User: How can a nanobody hold a surface where a small nonpolar patch lies among both acidic and basic side chains? The site is on lipoate--protein ligase from a Candidatus Bathyarchaeota archaeon.

Target: MSGANSKIFLLALKTLNLSAGSLKIFLFWWFSMLRAEYKAEGGKLIKVQLKKEDDKIGFIRITGDFFMHPEDLIEDFEKALLGCPINEDVITKVIRDFINERRATLLGATPEDFAKCIIKAGGNVG

Starting nanobody: EVQLVESGGGLVQAGESLRLSCAASGSIGDIYTAGWYRQPPGKQREGVAAIYPGDNTTYAESVKGRFAISKANAKNTVYLQMNSLRPEDTAVYYCKVLSSDDYYWGQGTQVTVSS

Backbone model:
């Protein structure tokens, strides 16, 4: 296994004409998206992409093998979490409120499971 | 002990408006979600409106276009503007708040809409 990826990376740097400082900024943006997967025992896979803003959810995308009905609620579900503090208990309660208020059917995952996945992605300190 | 206090209820004629307010008797921290629920005579409590941390709102189908939920975080107050009231809107209205400190429920305020 040679350094083929390193050579491609260096070639991309030269092609993009990036300085060392610009490369640091680019890599920071690329790796600033926080990600996690979570599957409770007996449950379905949850995937989260997350960006933090001031210790709150600034962007979130939720995918996975769980079932949500109506299925078009997933976008509203993601929007309901924007601005939420990254705290497991608060996230669980907001999700529970959303599920109850929208009378959503949720199978294969619980509000707690989503909260755990989000915390895994963004809440490295307890 | 901190409690939510609803105000603005009362007896009105059909077609009139009311604005309900829900405020804490003390500090409750930052409001994350808030909602209004109502219990019509002889029926179970039902959701009316909700607002989420990103200010996304939802409404029961029966009140869409007539009611508007809002919050004023600086005042720790939640509002429900109720326009074009109908007799079927008659109920005890309750507010609920999830804040940084806890869940809170109000004691309810009566809204009666006569023909």
């Amino acid at each position: 296994m040679s350094g083929a990826n390193s050579k491609i990376f260096l070639l991309a740097l030269k092609t993009l004409n990036l300085s060392a400082g610009s490369l640091k900024i680019f890599l920071f943006w690329w790796f600033s998206m926080l990600r996690a997967e979570y599957k409770a025992e007996g449950g379905k896979l949850i995937k989260v992409q997350l960006k933090k803003e001031d210790d709150k959810i600034g962007f979130i995308r939720i995918t996975g093998d769980f079932f949500m009905h109506p299925e078009d609620l997933i976008e509203d579900f993601e929007k309901a979490l924007l601005g939420c503090p990254i705290n497991e208990d608060v996230i669980t309660k907001v999700i529970r409120d959303f599920i109850n208020e929208r009378r959503a059917t949720l199978l294969g995952a619980t509000p707690e499971d989503f909260a755990k996945c989000i915390i895994k992605a963004g809440g490295n300190v307890g | 002990e901190v409690q939510l206090v609803e105000s603005g209820g009362g007896l009105v004629q059909a077609g009139e408006s009311l604005r309900l307010s829900c405020a804490a008797s003390g500090s409750i921290g930052d409001i994350y979600t808030a909602g209004w629920y109502r219990q019509p005579p002889g029926k179970q409590r039902e959701g009316v409106a909700a607002i989420y941390p990103g200010d996304n709102t939802t409404y029961a189908e029966s009140v869409k276009g007539r009611f508007a939920i809002s919050k004023a975080n600086a005042k720790n107050t939640v509002y429900l503007q109720m326009n074009s009231l109908r007799p079927e809107d008659t109920a005890v209205y309750y507010c609920k708040v999830l804040s940084s400190d806890d869940y809170y429920w109000g004691q309810g305020t009566q809204v009666t809409v006569s023909s």

Reply: It has to cover the patch while finding partners for the charges it screens from water. All structures and binding changes here are computed, not measured. Numbering runs sequentially along each chain, not by an antibody scheme.

User: Is the Tyr32→Met + Gly54→Arg variant a stronger binder than the starting design?

Reply: No, it is predicted to be far weaker. Originally, Tyr32 in CDR1 rests against target Pro85 and Val90, while Gly54 in CDR2 shares a backbone hydrogen bond with target Leu82. The variant has no reliable placement, and neither mutation can be blamed separately.

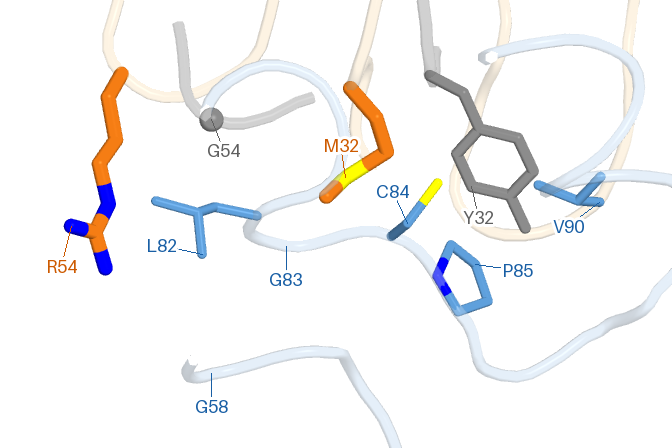
Tyr32→Met + Gly54→Arg near target Leu82, Pro85 and Val90, with old side chains gray, new ones orange and target residues blue. Only one of the repeated predictions is pictured each time, with dashes for its possible hydrogen bonds; some don't hold up in repeat predictions, and the text doesn't count them.

User: Is complex formation favored or disfavored by Thr58→Trp?

Reply: Strongly favored in the prediction, making this the best design so far. Threonine at this CDR2 position touches target Arg102, whereas the broad indole covers target Glu101 too. Binder Tyr52 gains hydrogen bonds to both, though it leaves target Phe98 and binder Ala50 draws back from Glu101. The wider packing and new bonds probably outweigh those losses.

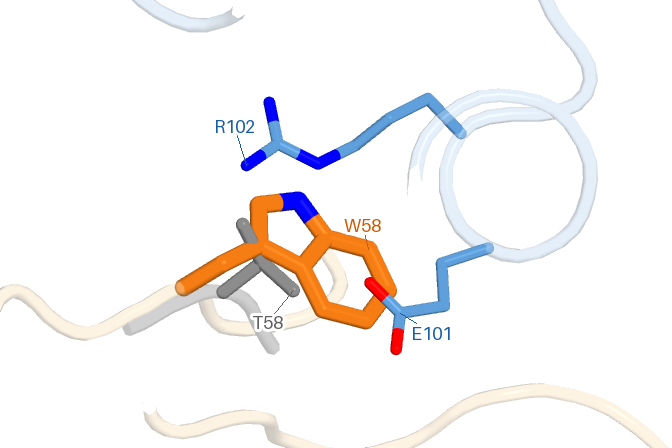
Thr58→Trp beside target Glu101 and Arg102.

User: Would Lys96→Gln strengthen the binder's grip?

Reply: No, the predicted grip weakens greatly. Lys96 in CDR3 forms a salt bridge with target Asp97, and with neutral glutamine no dependable pose emerges. That suggests the charge pair is an anchor.

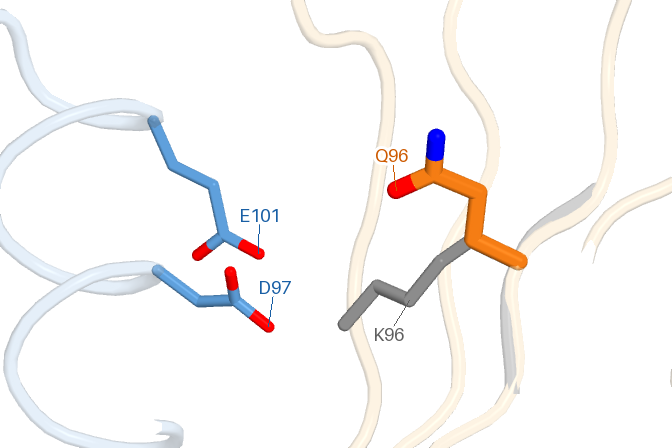
Lys96→Gln laid onto the earlier pose, near target Asp97 and Glu101.

User: What happens to affinity when Tyr52→Trp is introduced?

Reply: Predicted affinity falls sharply. Tyr52 in CDR2 lies against target Ala80 and hydrogen-bonds to target Glu101 and Arg102. The variant's position is uncertain, but a larger ring lacking the hydroxyl probably cannot reproduce that arrangement.

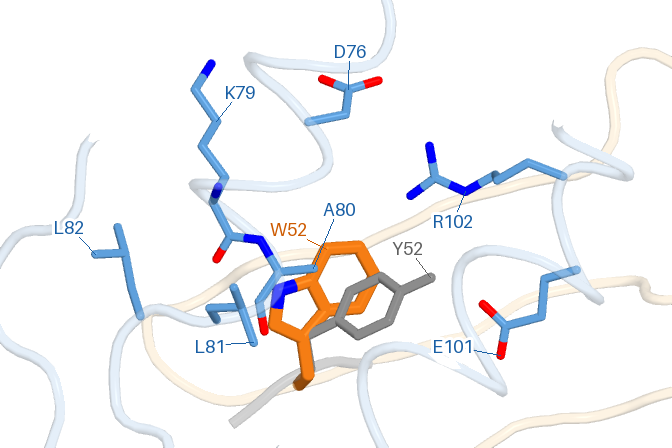
Tyr52→Trp overlaid on the earlier pose, near target Ala80, Glu101 and Arg102.

User: Would Trp58→Asp leave the nanobody binding any differently from the best design so far?

Reply: Yes, it is expected to bind much more weakly, with no trustworthy pose. A short carboxylate can hardly replace the indole spanning target Glu101 and Arg102, and the glutamate may repel it.

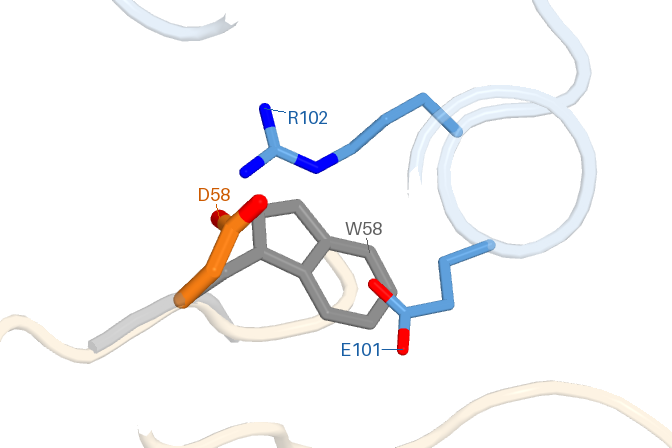
Trp58→Asp laid onto the earlier pose, beside target Glu101 and Arg102.

User: Is the Tyr52→Gly variant a stronger binder?

Reply: No, far weaker by prediction, and it cannot be placed with confidence. Glycine removes the ring that meets target Ala80 and the hydroxyl available to target Glu101 and Arg102. It may also loosen the loop.

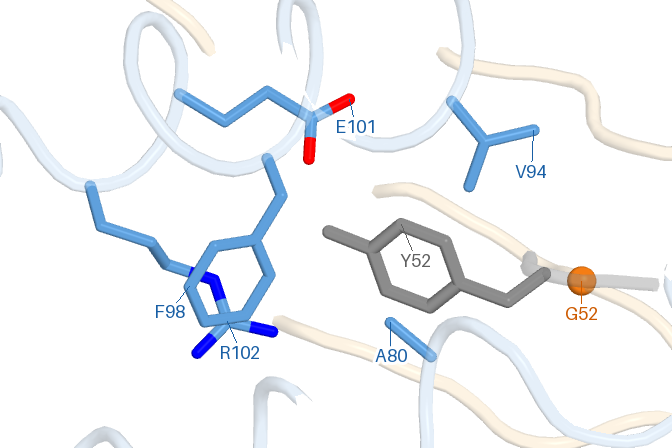
Tyr52→Gly overlaid on the earlier pose, near target Ala80, Glu101 and Arg102.

User: Is complex formation favored or disfavored by Tyr52→Phe + Asn56→Ser?

Reply: Disfavored, as modelled. Phenylalanine keeps the contact with target Ala80 and adds target Phe98, but loses tyrosine's hydrogen bonds. Also in CDR2, Asn56 hydrogen-bonds to the backbone of target Lys79, a residue that serine merely leans on. Binder Ala50 regains target Glu101. Trading hydrogen bonds for packing seems costly here, though this round cannot separate the mutations.

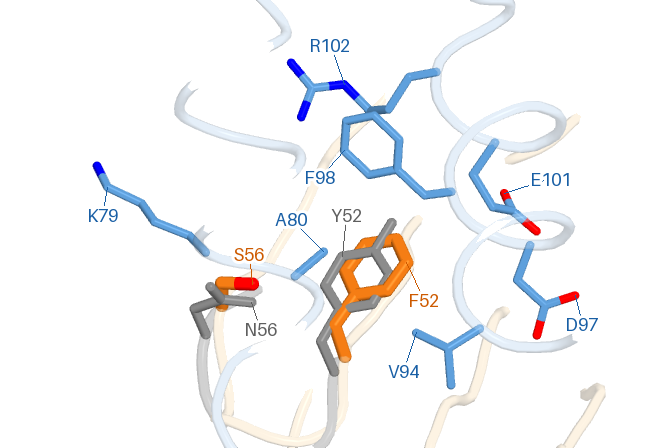
Tyr52→Phe + Asn56→Ser among target Lys79, Ala80, Phe98, Glu101 and Arg102.

User: Would Ala50→Asp + Tyr103→His tighten the hold on the target?

Reply: No, the computed hold is much weaker. Ala50 in CDR2 only grazes target Glu101, while aspartate forms a salt bridge with target Arg102. In CDR3, histidine keeps Tyr103's hydrogen bond to target Asp97 but not its packing. Binder Tyr52 also loses its bond to Glu101, so a new salt bridge need not mean a net gain.

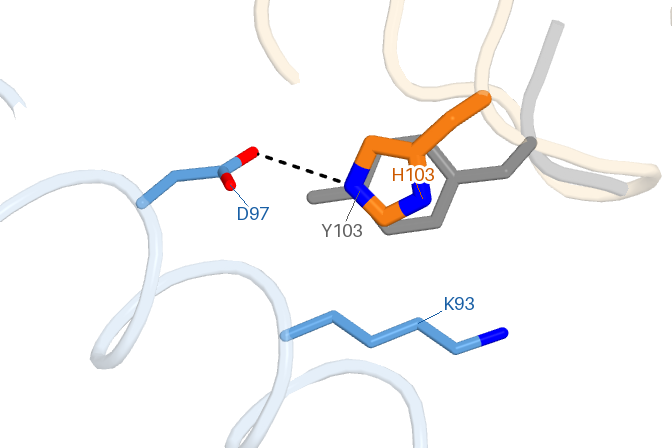
Tyr103→His beside target Lys93 and Asp97.

User: What does Thr33→Leu do to affinity?

Reply: Modelled affinity drops steeply, and no convincing pose remains. Thr33 in CDR1 only brushes target Val94 and Asp97 in the best design so far, so lost contacts explain little. A purely nonpolar side chain may sit badly beside that carboxylate.

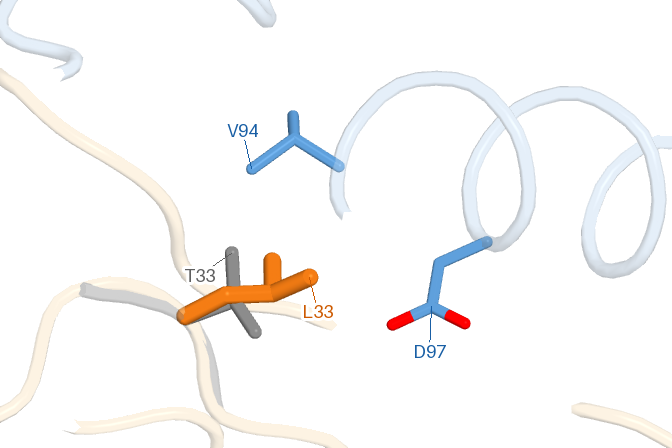
Thr33→Leu laid onto the earlier pose, near target Val94 and Asp97.

User: Would Trp58→Ser make any difference to binding?

Reply: Yes, predicted binding is far weaker. Serine touches target Arg102 but not Glu101, much like the original threonine. Binder Ala50 and Tyr52 return to target Glu101 and Phe98 respectively, and Tyr52 loses its bond to Arg102. The indole thus appears to support neighboring contacts as well as making its own.

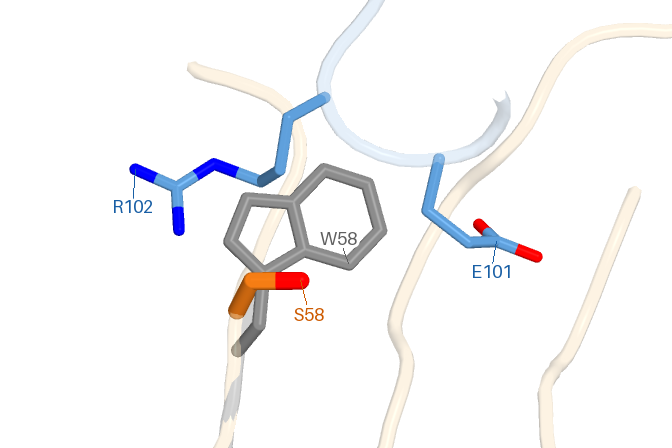
Trp58→Ser beside target Glu101 and Arg102.

User: Does Tyr103→Leu give a stronger binder than the best design so far?

Reply: No, a weaker one is predicted. Tyrosine lies against target Asp97 and hydrogen-bonds to it, whereas leucine finds no lasting contact. This charged stretch of helix probably calls for a polar partner.

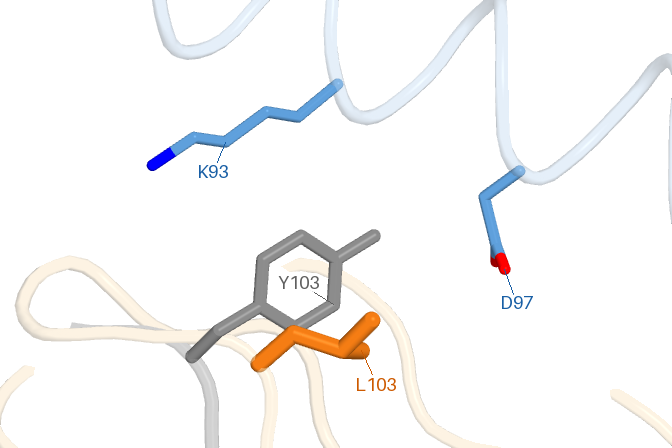
Tyr103→Leu near target Lys93 and Asp97.

User: Does Asn56→Ser + Tyr103→Asp favor or disfavor the complex?

Reply: It favors the modelled complex, and both mutations join Trp58 in the best design so far. Position 103 gives up target Asp97 for packing and a salt bridge with target Lys93. Ser56 loses asparagine's hydrogen bond and scarcely reaches target Lys79. The charge pair is a plausible cause, but neither mutation is tested alone.

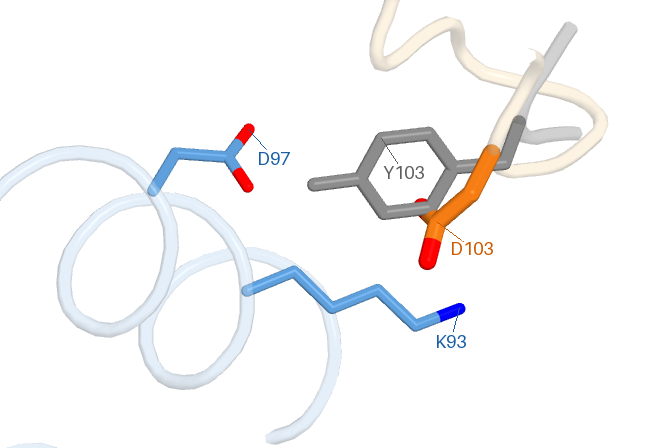
Tyr103→Asp near target Lys93 and Asp97.

User: Would Tyr32→Arg + Thr33→Ser + Gly54→Asp strengthen the grip?

Reply: No, the expected grip is far weaker, with no settled pose. Beforehand, Tyr32 covers target Pro85 and Val90, Thr33 meets target Val94 and hydrogen-bonds to target Asp97, and Gly54 bonds to the backbone of target Leu82. Disturbing any of these could be responsible.

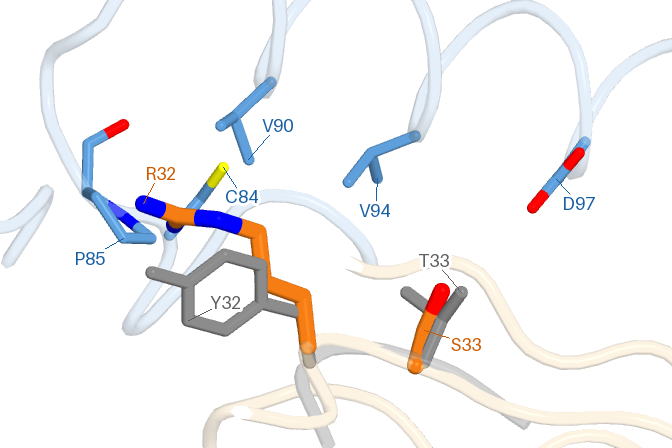
Tyr32→Arg + Thr33→Ser overlaid on the earlier pose, near target Pro85, Val90, Val94 and Asp97.

User: What happens to affinity with Thr33→Arg?

Reply: Predicted affinity rises, and the mutation is kept. Arginine preserves the contact with target Val94, lies along target Asp97, and replaces threonine's hydrogen bond with salt bridges to Asp97 and Glu101, a helical turn apart. Set beside the leucine round, this suggests that a larger side chain suits the position when it brings reach and positive charge.

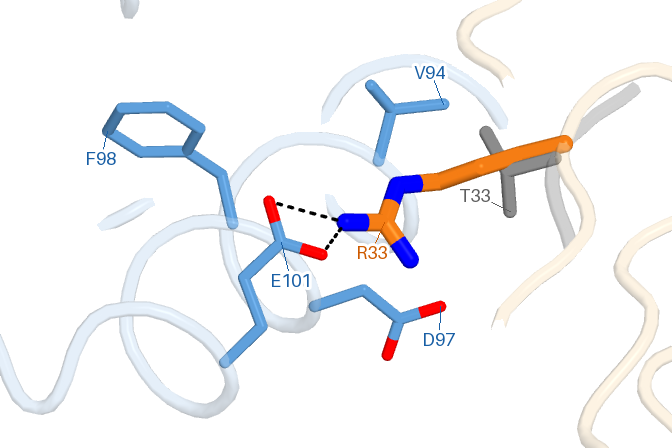
Thr33→Arg beside target Val94, Asp97 and Glu101.

User: In this new background, would Trp58→Asp change binding?

Reply: Yes, binding is again predicted to be much weaker, with no reliable placement. The charge pairs added elsewhere apparently cannot make up for removing the indole from target Glu101 and Arg102.

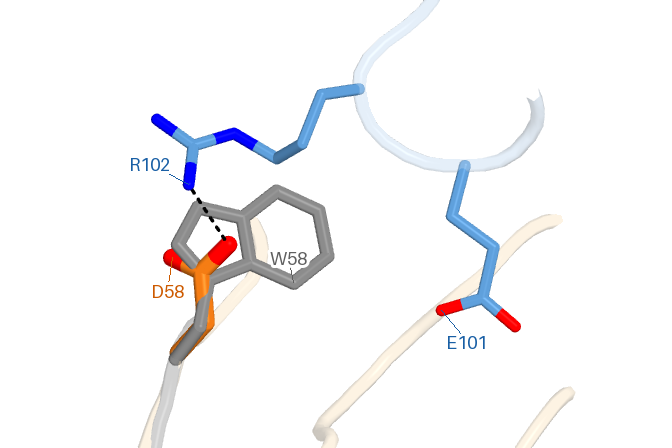
Trp58→Asp near target Glu101 and Arg102.

User: Is the Pro53→Ala + Gly54→Arg + Ser100→Ala variant a stronger binder than the best design so far?

Reply: Yes, stronger by prediction, so all three are kept. In CDR2, Pro53 touches target Gly83, Cys84 and Val94, while alanine retains only Gly83. Arg54 exchanges glycine's backbone bond for packing against target Leu82 and Gly83 and a salt bridge with target Glu53. Position 100 in CDR3 has no steady contact either way.

The pose also shifts. Binder Asp30 pairs with target Lys56, binder Asp103 renews its bridge to target Lys93, and binder Tyr52 reaches target Val94 while losing its bond to target Arg102. Binder Arg33 leaves Val94, and binder Tyr37 leaves target Glu101. No single mutation can take the credit, and Gly54→Arg also appears in the first round's weaker variant, so context seems to matter.

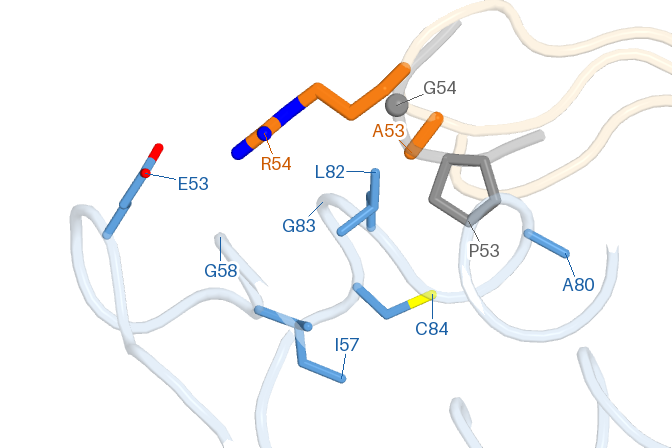
Pro53→Ala + Gly54→Arg near target Glu53, Leu82, Gly83 and Cys84.

User: Which design is best overall?

Reply: The one carrying Thr33→Arg + Pro53→Ala + Gly54→Arg + Asn56→Ser + Thr58→Trp + Ser100→Ala + Tyr103→Asp. It is predicted to bind far better than the start, with a confidently modelled interface.

Final nanobody: EVQLVESGGGLVQAGESLRLSCAASGSIGDIYRAGWYRQPPGKQREGVAAIYARDSTWYAESVKGRFAISKANAKNTVYLQMNSLRPEDTAVYYCKVLSADDDYWGQGTQVTVSS

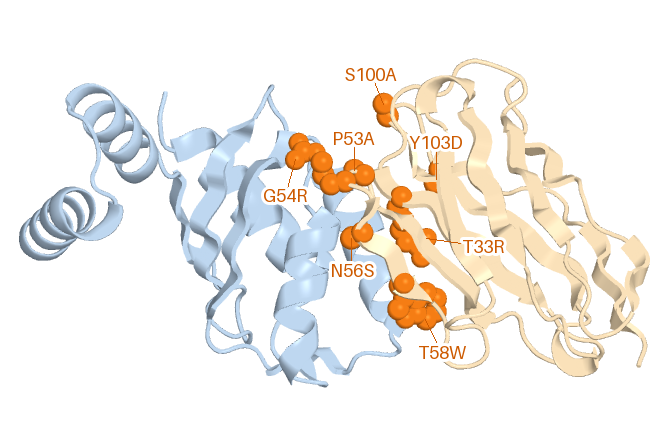
The whole final complex, with the target pale blue, the binder pale orange and side chains that differ from the start as orange spheres.

User: What does this target want from a binder?

Reply: The predictions favor aromatic packing surrounded by matched charges. Binder Trp58 covers target Glu101 and Arg102, while binder Tyr52 combines a ring against target Ala80 and Val94 with a hydrogen bond to Glu101. Binder Tyr32 and Leu98 cover the surface around target Pro85, Val90 and Val94.

Positive side chains are favored at binder positions 33 and 96, facing the acidic helix surface around target Asp97. The binder's Arg54, Asp30 and Asp103 pair with target Glu53, Lys56 and Lys93 respectively, though their separate contributions are untested.

The predictions argue against small residues at binder position 58, replacing Tyr52, neutralizing Lys96, and leucine at 33 or 103.